Engineer: The target is a sortase from Nocardioides: MPASADTSAAATKAVPSDGTPRDARLTIRAVGIHRLPVIAYRGKTDDAPGTRIQNRGIAAASNGPQGGTGPGGIGNYQVAAHRTSHGGVFRHTPSLHRGDKVIVDVRRWRYVYVVKKTRWVSFRSAKSLRAQRAEVPGHPGQKATRAYITISTCATPEDHARGNYWTDSLGNPEHRIDKVGVLVARLPNPFWKPQQR

The starting nanobody, numbered sequentially along its chain, is: QVQLQESGGGLVQAGGSLRLSCAASGTISSILSMGWYRQAPGKEREFVATILIDGSTLYADSVKGRFTISRDNAKNTVYLQMNSLKPEDTAVYYCAVDPWFPGSTTEVDDYWGQGTQVTVSS

A model of the two together, with the target as the first chain:
Amino acid sequence: MPASADTSAAATKAVPSDGTPRDARLTIRAVGIHRLPVIAYRGKTDDAPGTRIQNRGIAAASNGPQGGTGPGGIGNYQVAAHRTSHGGVFRHTPSLHRGDKVIVDVRRWRYVYVVKKTRWVSFRSAKSLRAQRAEVPGHPGQKATRAYITISTCATPEDHARGNYWTDSLGNPEHRIDKVGVLVARLPNPFWKPQQR
Amino acid sequence: QVQLQESGGGLVQAGGSLRLSCAASGTISSILSMGWYRQAPGKEREFVATILIDGSTLYADSVKGRFTISRDNAKNTVYLQMNSLKPEDTAVYYCAVDPWFPGSTTEVDDYWGQGTQVTVSS
């Protein structure tokens, strides 16, 4: 395959961030999410501190040695929010399909990811949780060379539809539905106001 | 392992109606979401409507009030009722299905149909 034909749009490149954890704004037009706050915190997906953030009706992004990277960073930018409680801001994220865009605005940059895969996570399986939290989603032990995003929410209606009412100590259902995307572009943030501070 | 068959497309005058169907066959235990996308010549594929297992729906602004998505779980079939059709609705319509496969570390690709042509004449 000639490399030049598919790179004719080489001016649009996936330029990763340095991975610094930062608060951001999330937009996913295909599911009606517009500039949802995402609060960065040190921890791991769906732990108690992350749940307190999600209870505000917004999203939480975990980071650190047991978690992901910051917006646009090489590795796994892990973003979680409630499915059905506290406004259910991720009620429709399970409807995302390959090719749908996920936009993350942080400071002067807009990071554009494209959805590639759906992953099912069981909180009753340590192996499943390690795979969710891995640098390359689904591939624990593999060193990331690309910037991924994981959009994660509870599978409460799906679990209940099969008679599965199991919960963990935080009230989370057994399953999560994760939508995994890959960074494809970095653009100027149209909401960035450089004269502020 | 999953095959999707769209049907119900065709030629219709503006103001008319069509009903699209997408039947899923093969090895499916449950379906997480079913949805419709469309692509006009020279344009990007765009979201039209989706329905989740709990019955909740979402529509693109351009079709709200005119299109209705529904599903028949017994037949693994999703429908798109398209009323008050406009020439701007002319496109190839694709169904997309995410199967529900509960399991640790399972990655699941969504499935896409081959598409059905809808042409709305003025």
């Amino acid at each position: 395959m000639p490399a030049s034909a598919d790179t004719s749009a080489a001016a649009t490149k996936a330029v990763p961030s340095d991975g610094t954890p930062r608060d951001a704004r999330l937009t996913i037009r295909a599911v009606g999410i517009h500039r949802l706050p995402v609060i960065a915190y040190r921890g791991k997906t769906d732990d108690a501190p992350g749940t307190r953030i999600q209870n505000r009706g917004i999203a939480a992004a975990s980071n650190g040695p047991q978690g992901g990277t910051g917006p646009g960073g090489i590795g796994n930018y892990q973003v979680a929010a409630h499915r059905t409680s506290h406004g259910g801001v991720f009620r429709h994220t399970p409807s995302l399909h390959r090719g749908d865009k996920v936009i993350v605005d942080v400071r002067r940059w807009r990071y554009v990811y494209v959805v590639k895969k759906t992953r099912w996570v069981s909180f009753r399986s340590a192996k499943s949780l390690r795979a969710q939290r891995a640098e390359v989603p689904g591939h624990p032990g593999q060193k990331a060379t690309r910037a991924y995003i994981t959009i994660s929410t509870c599978a409460t209606p799906e679990d209940h539809a099969r008679g599965n009412y199991w919960t963990d100590s935080l009230g989370n259902p057994e399953h999560r539905i994760d939508k995994v995307g890959v960074l494809v572009a970095r653009l100027p943030n149209p909401f960035w106001k450089p004269q502020q501070r | 392992q999953v095959q999707l068959q769209e049907s119900g497309g065709g030629l219709v005058q503006a103001g008319g109606s069509l009903r699209l169907s997408c039947a899923a066959s093969g090895t499916i235990s449950s379906i997480l979401s079913m949805g419709w996308y469309r692509q006009a010549p020279g344009k990007e594929r765009e979201f039209v409507a989706t329905i989740l297992i709990d019955g909740s729906t979402l529509y693109a602004d351009s079709v709200k009030g005119r299109f209705t998505i529904s599903r028949d779980n017994a037949k693994n079939t999703v429908y798109l009722q398209m009323n008050s059709l406009k020439p701007e609705d002319t496109a190839v319509y694709y169904c997309a299905v995410d199967p529900w496969f509960p399991g640790s570390t399972t990655e699941v690709d969504d499935y896409w149909g081959q598409g059905t042509q809808v042409t709305v004449s003025s």

Analyst: All structures and effects of substitutions here are computed predictions, not measurements.

Engineer: The first step is D110Y in the binder's CDR3. The aspartate lies against target H97 and R98, with a salt bridge to R98 and a hydrogen bond to its backbone. What happens?

Analyst: It is expected to reduce affinity sharply, so the starting design remains the parent sequence. No reliable binding pose emerges; the aromatic ring may be too bulky for this polar site.

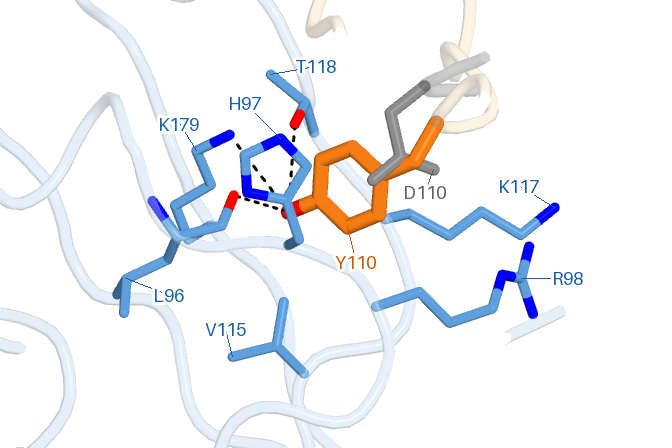
D110Y is shown with the old side chain gray, the new one orange, and target residues, including H97 and R98, blue. These views use one predicted model apiece and draw its polar contacts as dashes; the text goes by what most predictions agree on, which may be fewer bonds.

Engineer: What about A96D/T105I in CDR3? A96 touches target H97, and T105 touches target S128.

Analyst: A large reduction in affinity is expected, and the pair is dropped. The complex cannot be modelled with confidence. Aspartate might fit poorly where a methyl group meets H97, but either substitution could be responsible.

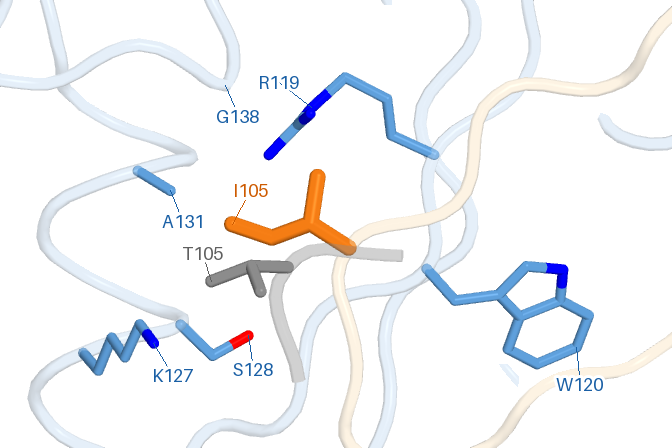
T105I is shown near target W120, K127 and S128.

Engineer: And L52K/D98V? L52 in CDR2 rests on target P94 and S95. D98 in CDR3 hydrogen-bonds to target H97 and forms a salt bridge with K179.

Analyst: These are expected to reduce affinity, so the parent sequence stands. The pose is uncertain. Placing a charge against the target's proline could be costly, though its effect cannot be separated from the valine's.

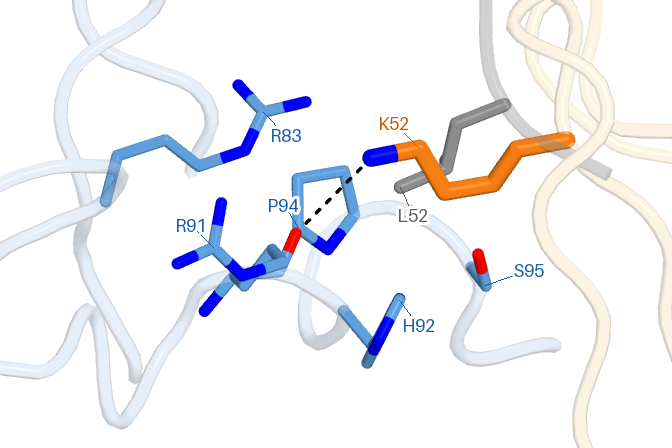
L52K is shown with target H92, P94 and S95.

Engineer: L52Y/T105R changes that same leucine, along with the threonine beside target S128. How does it fare?

Analyst: Expected affinity is reduced, and neither is kept. Y52 meets target H92 and S95 but leaves P94, while R105 only grazes target W120. Binder L32, T50 and I53 each lose a contact, suggesting that the larger side chains disturb the surrounding fit.

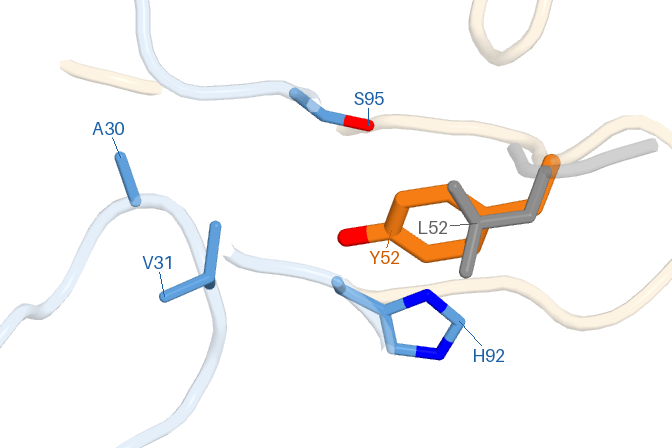
L52Y is shown near target H92 and S95, with the old binder laid onto the new pose.

Engineer: What does T57S do? This CDR2 threonine just brushes target H92.

Analyst: It is expected to enhance affinity and enters the parent sequence. Serine brushes H92 just as lightly, so the contacts do not explain the gain.

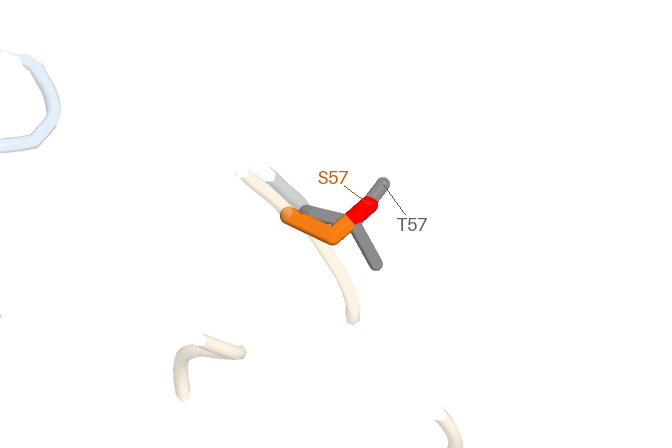
T57S is shown with no target residue close enough to be drawn.

Engineer: Next is T105E/D110Q. T105 now sits against target K127 and S128, and D110 still engages target H97 and R98.

Analyst: Affinity is expected to stay about the same, and the pair is left out. E105 makes only glancing contacts, while Q110 keeps H97 but loses R98. The salt bridge may therefore be dispensable, unless E105 or new packing elsewhere, such as binder S56 on target R91, compensates.

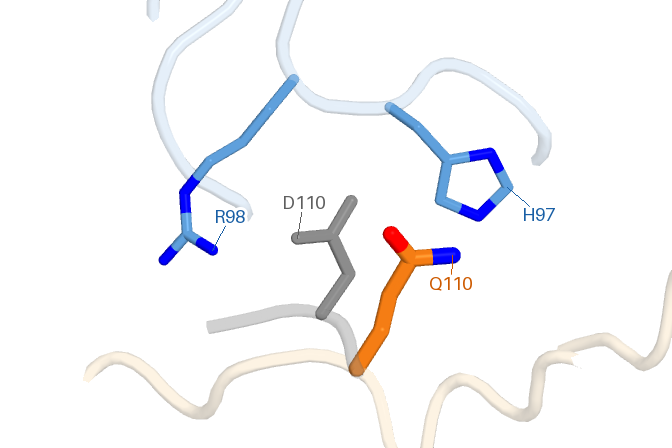
D110Q is shown beside target H97 and R98.

Engineer: In CDR1, L32 contacts target P94, W120, E158 and I177. What comes of L32F?

Analyst: Little change in affinity is predicted, so leucine stays. Phenylalanine reaches the same target residues, while binder L52 trades target P94 and S95 for H92. The site seems to accept a larger hydrophobic group without rewarding it.

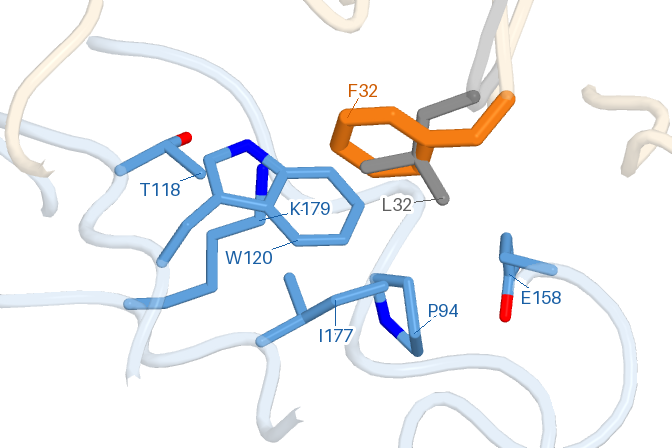
L32F is shown among target P94, W120, E158 and I177.

Engineer: And F101N, where the CDR3 phenylalanine hardly reaches target W120?

Analyst: Enhanced affinity is expected, and N101 is carried forward. It settles against W120, while binder W100 gains target I177 and binder P102 gains target H175. Some contacts go, including the salt bridge from binder E107 to target R119. A smaller, polar residue may let the loop seat better.

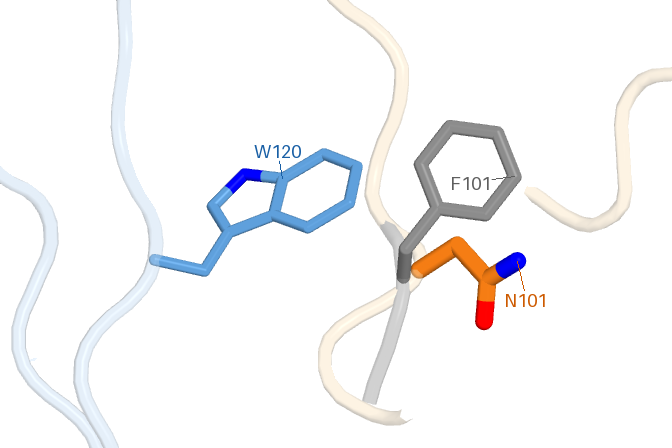
F101N is shown next to target W120.

Engineer: S56 in CDR2 has only a faint contact with target H92. What about S56D?

Analyst: Predicted affinity is essentially unchanged, and serine remains. The aspartate forms a salt bridge with target R91 and a hydrogen bond to H92, but the cost of stripping water from these groups may cancel the benefit.

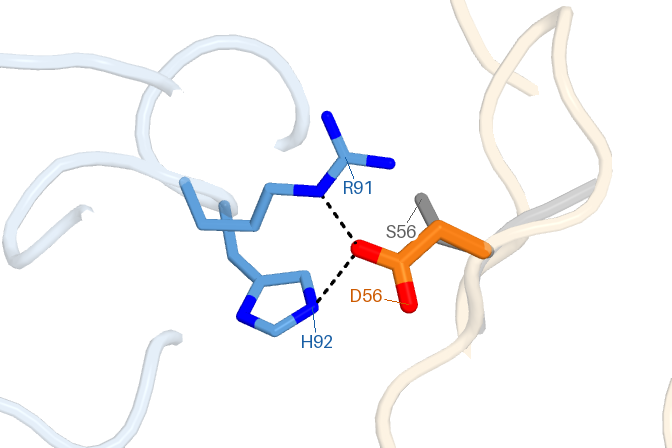
S56D is shown with target R91 and H92.

Engineer: How about D98M/D110E? D98 bonds to target H97 and K179, while D110 touches target H97 and pairs with R98.

Analyst: Together they are expected to enhance affinity, and both join the parent sequence. M98 gives up its polar bonds to lie against target S95 and H97. E110 preserves the salt bridge and backbone hydrogen bond to R98 and also packs against it. Longer, flexible side chains may fit better around H97, though neither substitution can be credited alone.

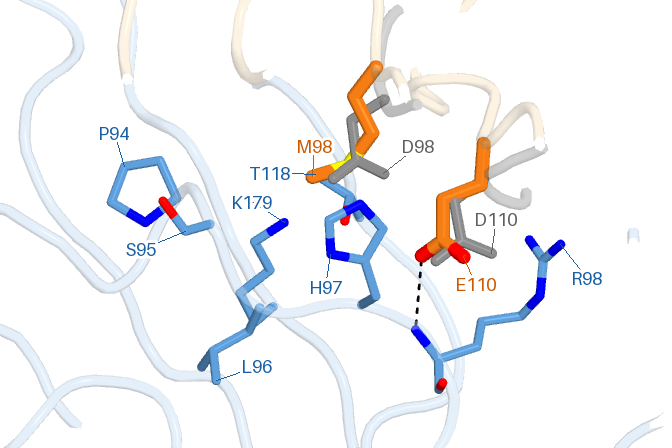
D98M/D110E is shown around target S95, H97, R98 and K179.

Engineer: S57T restores the threonine where serine skims target H92. What follows?

Analyst: No appreciable shift in affinity is expected, so S57 is retained. The contact remains marginal, and serine's earlier advantage may depend on the surrounding sequence.

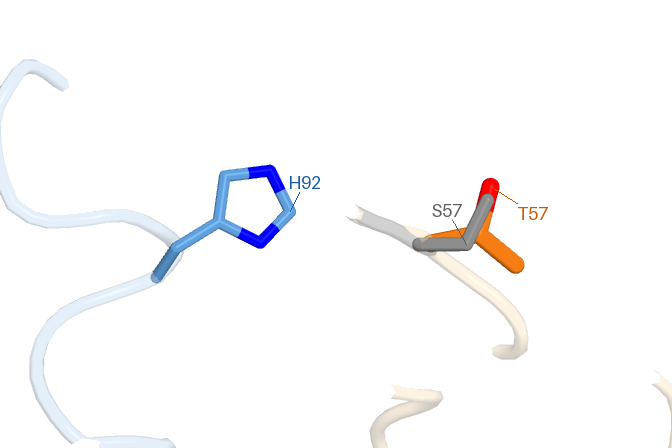
S57T is shown near target H92.

Engineer: What of L32P? The leucine currently touches target P94, E158 and I177.

Analyst: Expected affinity holds level, and the parent sequence is unchanged. Proline keeps E158 and I177 and exchanges P94 for target W120. Binder S33 gains a hydrogen bond to target S95, while binder I53 and W100 lose some packing, so the effects may balance.

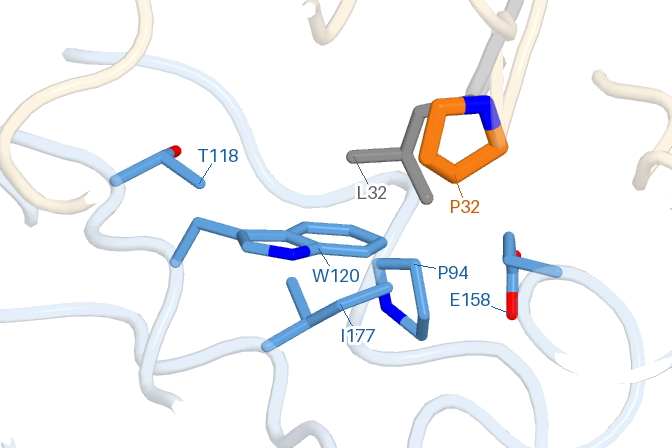
L32P is shown among target P94, W120, E158 and I177.

Engineer: W100 in CDR3 spans target W120, A155, E158, H175 and I177. What does W100L do?

Analyst: It is predicted to leave affinity much as it is, and is not adopted. Leucine retains only W120 and E158, and binder P102 and T105 lose contacts too. The contacts do not explain why this costs so little.

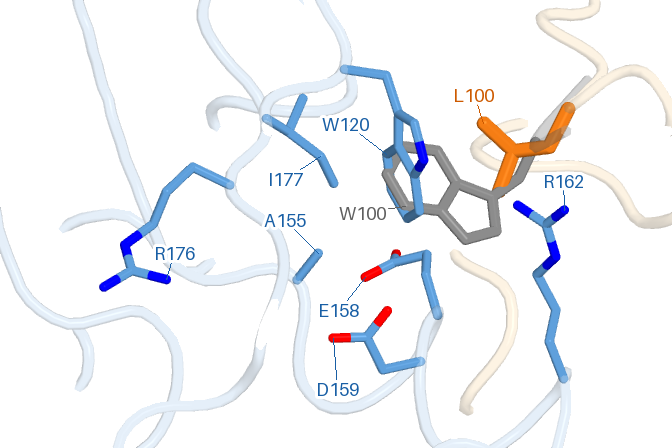
W100L is shown with target W120, A155, E158 and I177.

Engineer: Next is L58N/T106G. L58 in CDR2 lies on target V31 and H92. T106 in CDR3 hydrogen-bonds to target R119 and pairs backbone to backbone with W120.

Analyst: This step is expected to enhance affinity, and both substitutions are kept. N58 hydrogen-bonds to the backbone of target A30 and still touches H92. G106 loses R119 but keeps the backbone pairing, and binder P102 gains a backbone hydrogen bond to W120. The new amide bond partner, glycine's flexibility or both could be responsible.

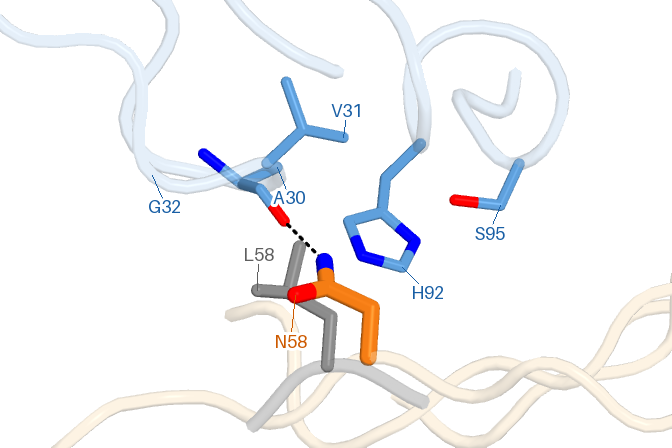
L58N is shown beside target A30, V31 and H92.

Engineer: And N58H, replacing that asparagine at target A30 and H92?

Analyst: Similar affinity is expected, so asparagine stays. Histidine hydrogen-bonds to the backbones of target A30 and G32 and touches V31 and H92, while binder E110 loses a backbone hydrogen bond to target R98. Either polar side chain seems to suit this site.

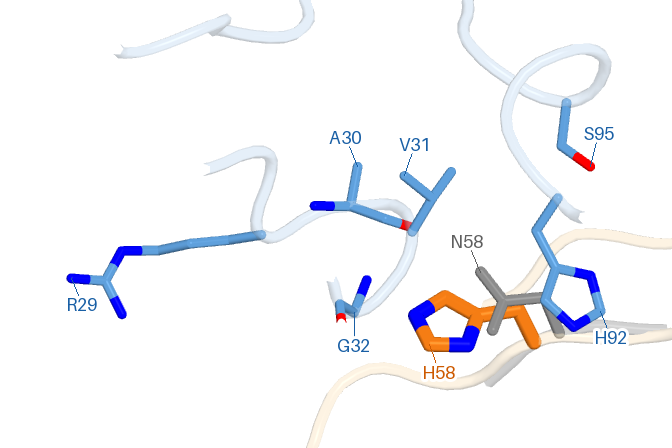
N58H is shown with target A30, V31, G32 and H92.

Engineer: Which design comes out best overall?

Analyst: The one carrying T57S/L58N/D98M/F101N/T106G/D110E, which together are expected to enhance affinity greatly over the start. Its interface is confidently predicted, and its sequence is: QVQLQESGGGLVQAGGSLRLSCAASGTISSILSMGWYRQAPGKEREFVATILIDGSSNYADSVKGRFTISRDNAKNTVYLQMNSLKPEDTAVYYCAVMPWNPGSTGEVDEYWGQGTQVTVSS

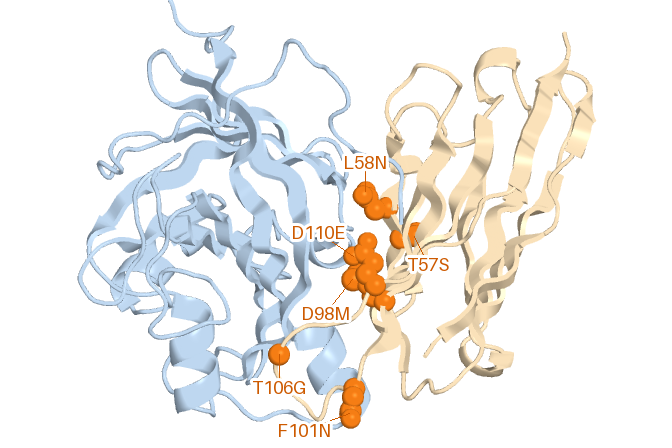
The whole final complex is shown with the target pale blue, the binder pale orange, and side chains that differ from the start as orange spheres.

Engineer: What does this target want from a binder?

Analyst: The predictions favor a CDR3 that pairs with the target's strand through backbone hydrogen bonds, from G106 to target W120 and from V108 to target T118. Nearby, binder W100, P102 and T105 cover W120, and binder E107 forms a salt bridge with target K117. Asparagine is preferred to phenylalanine at binder position 101.

They also favor enclosing target H97 with binder Y37, A96, M98, E110 and W112, with methionine at 98 and glutamate at 110 supported as a pair. In CDR2, the favored arrangement has leucine at 52 against target P94 and S95, and a hydrogen-bond donor at 58 facing the backbone of target A30, though that gain comes together with G106.

Binder positions 32 and 100 tolerate the other nonpolar residues tried, and an added salt bridge from 56 brings no predicted benefit. The predictions argue against tyrosine at 110 and against A96D/T105I, L52K/D98V and L52Y/T105R, so bulk or new charge at these sites calls for caution.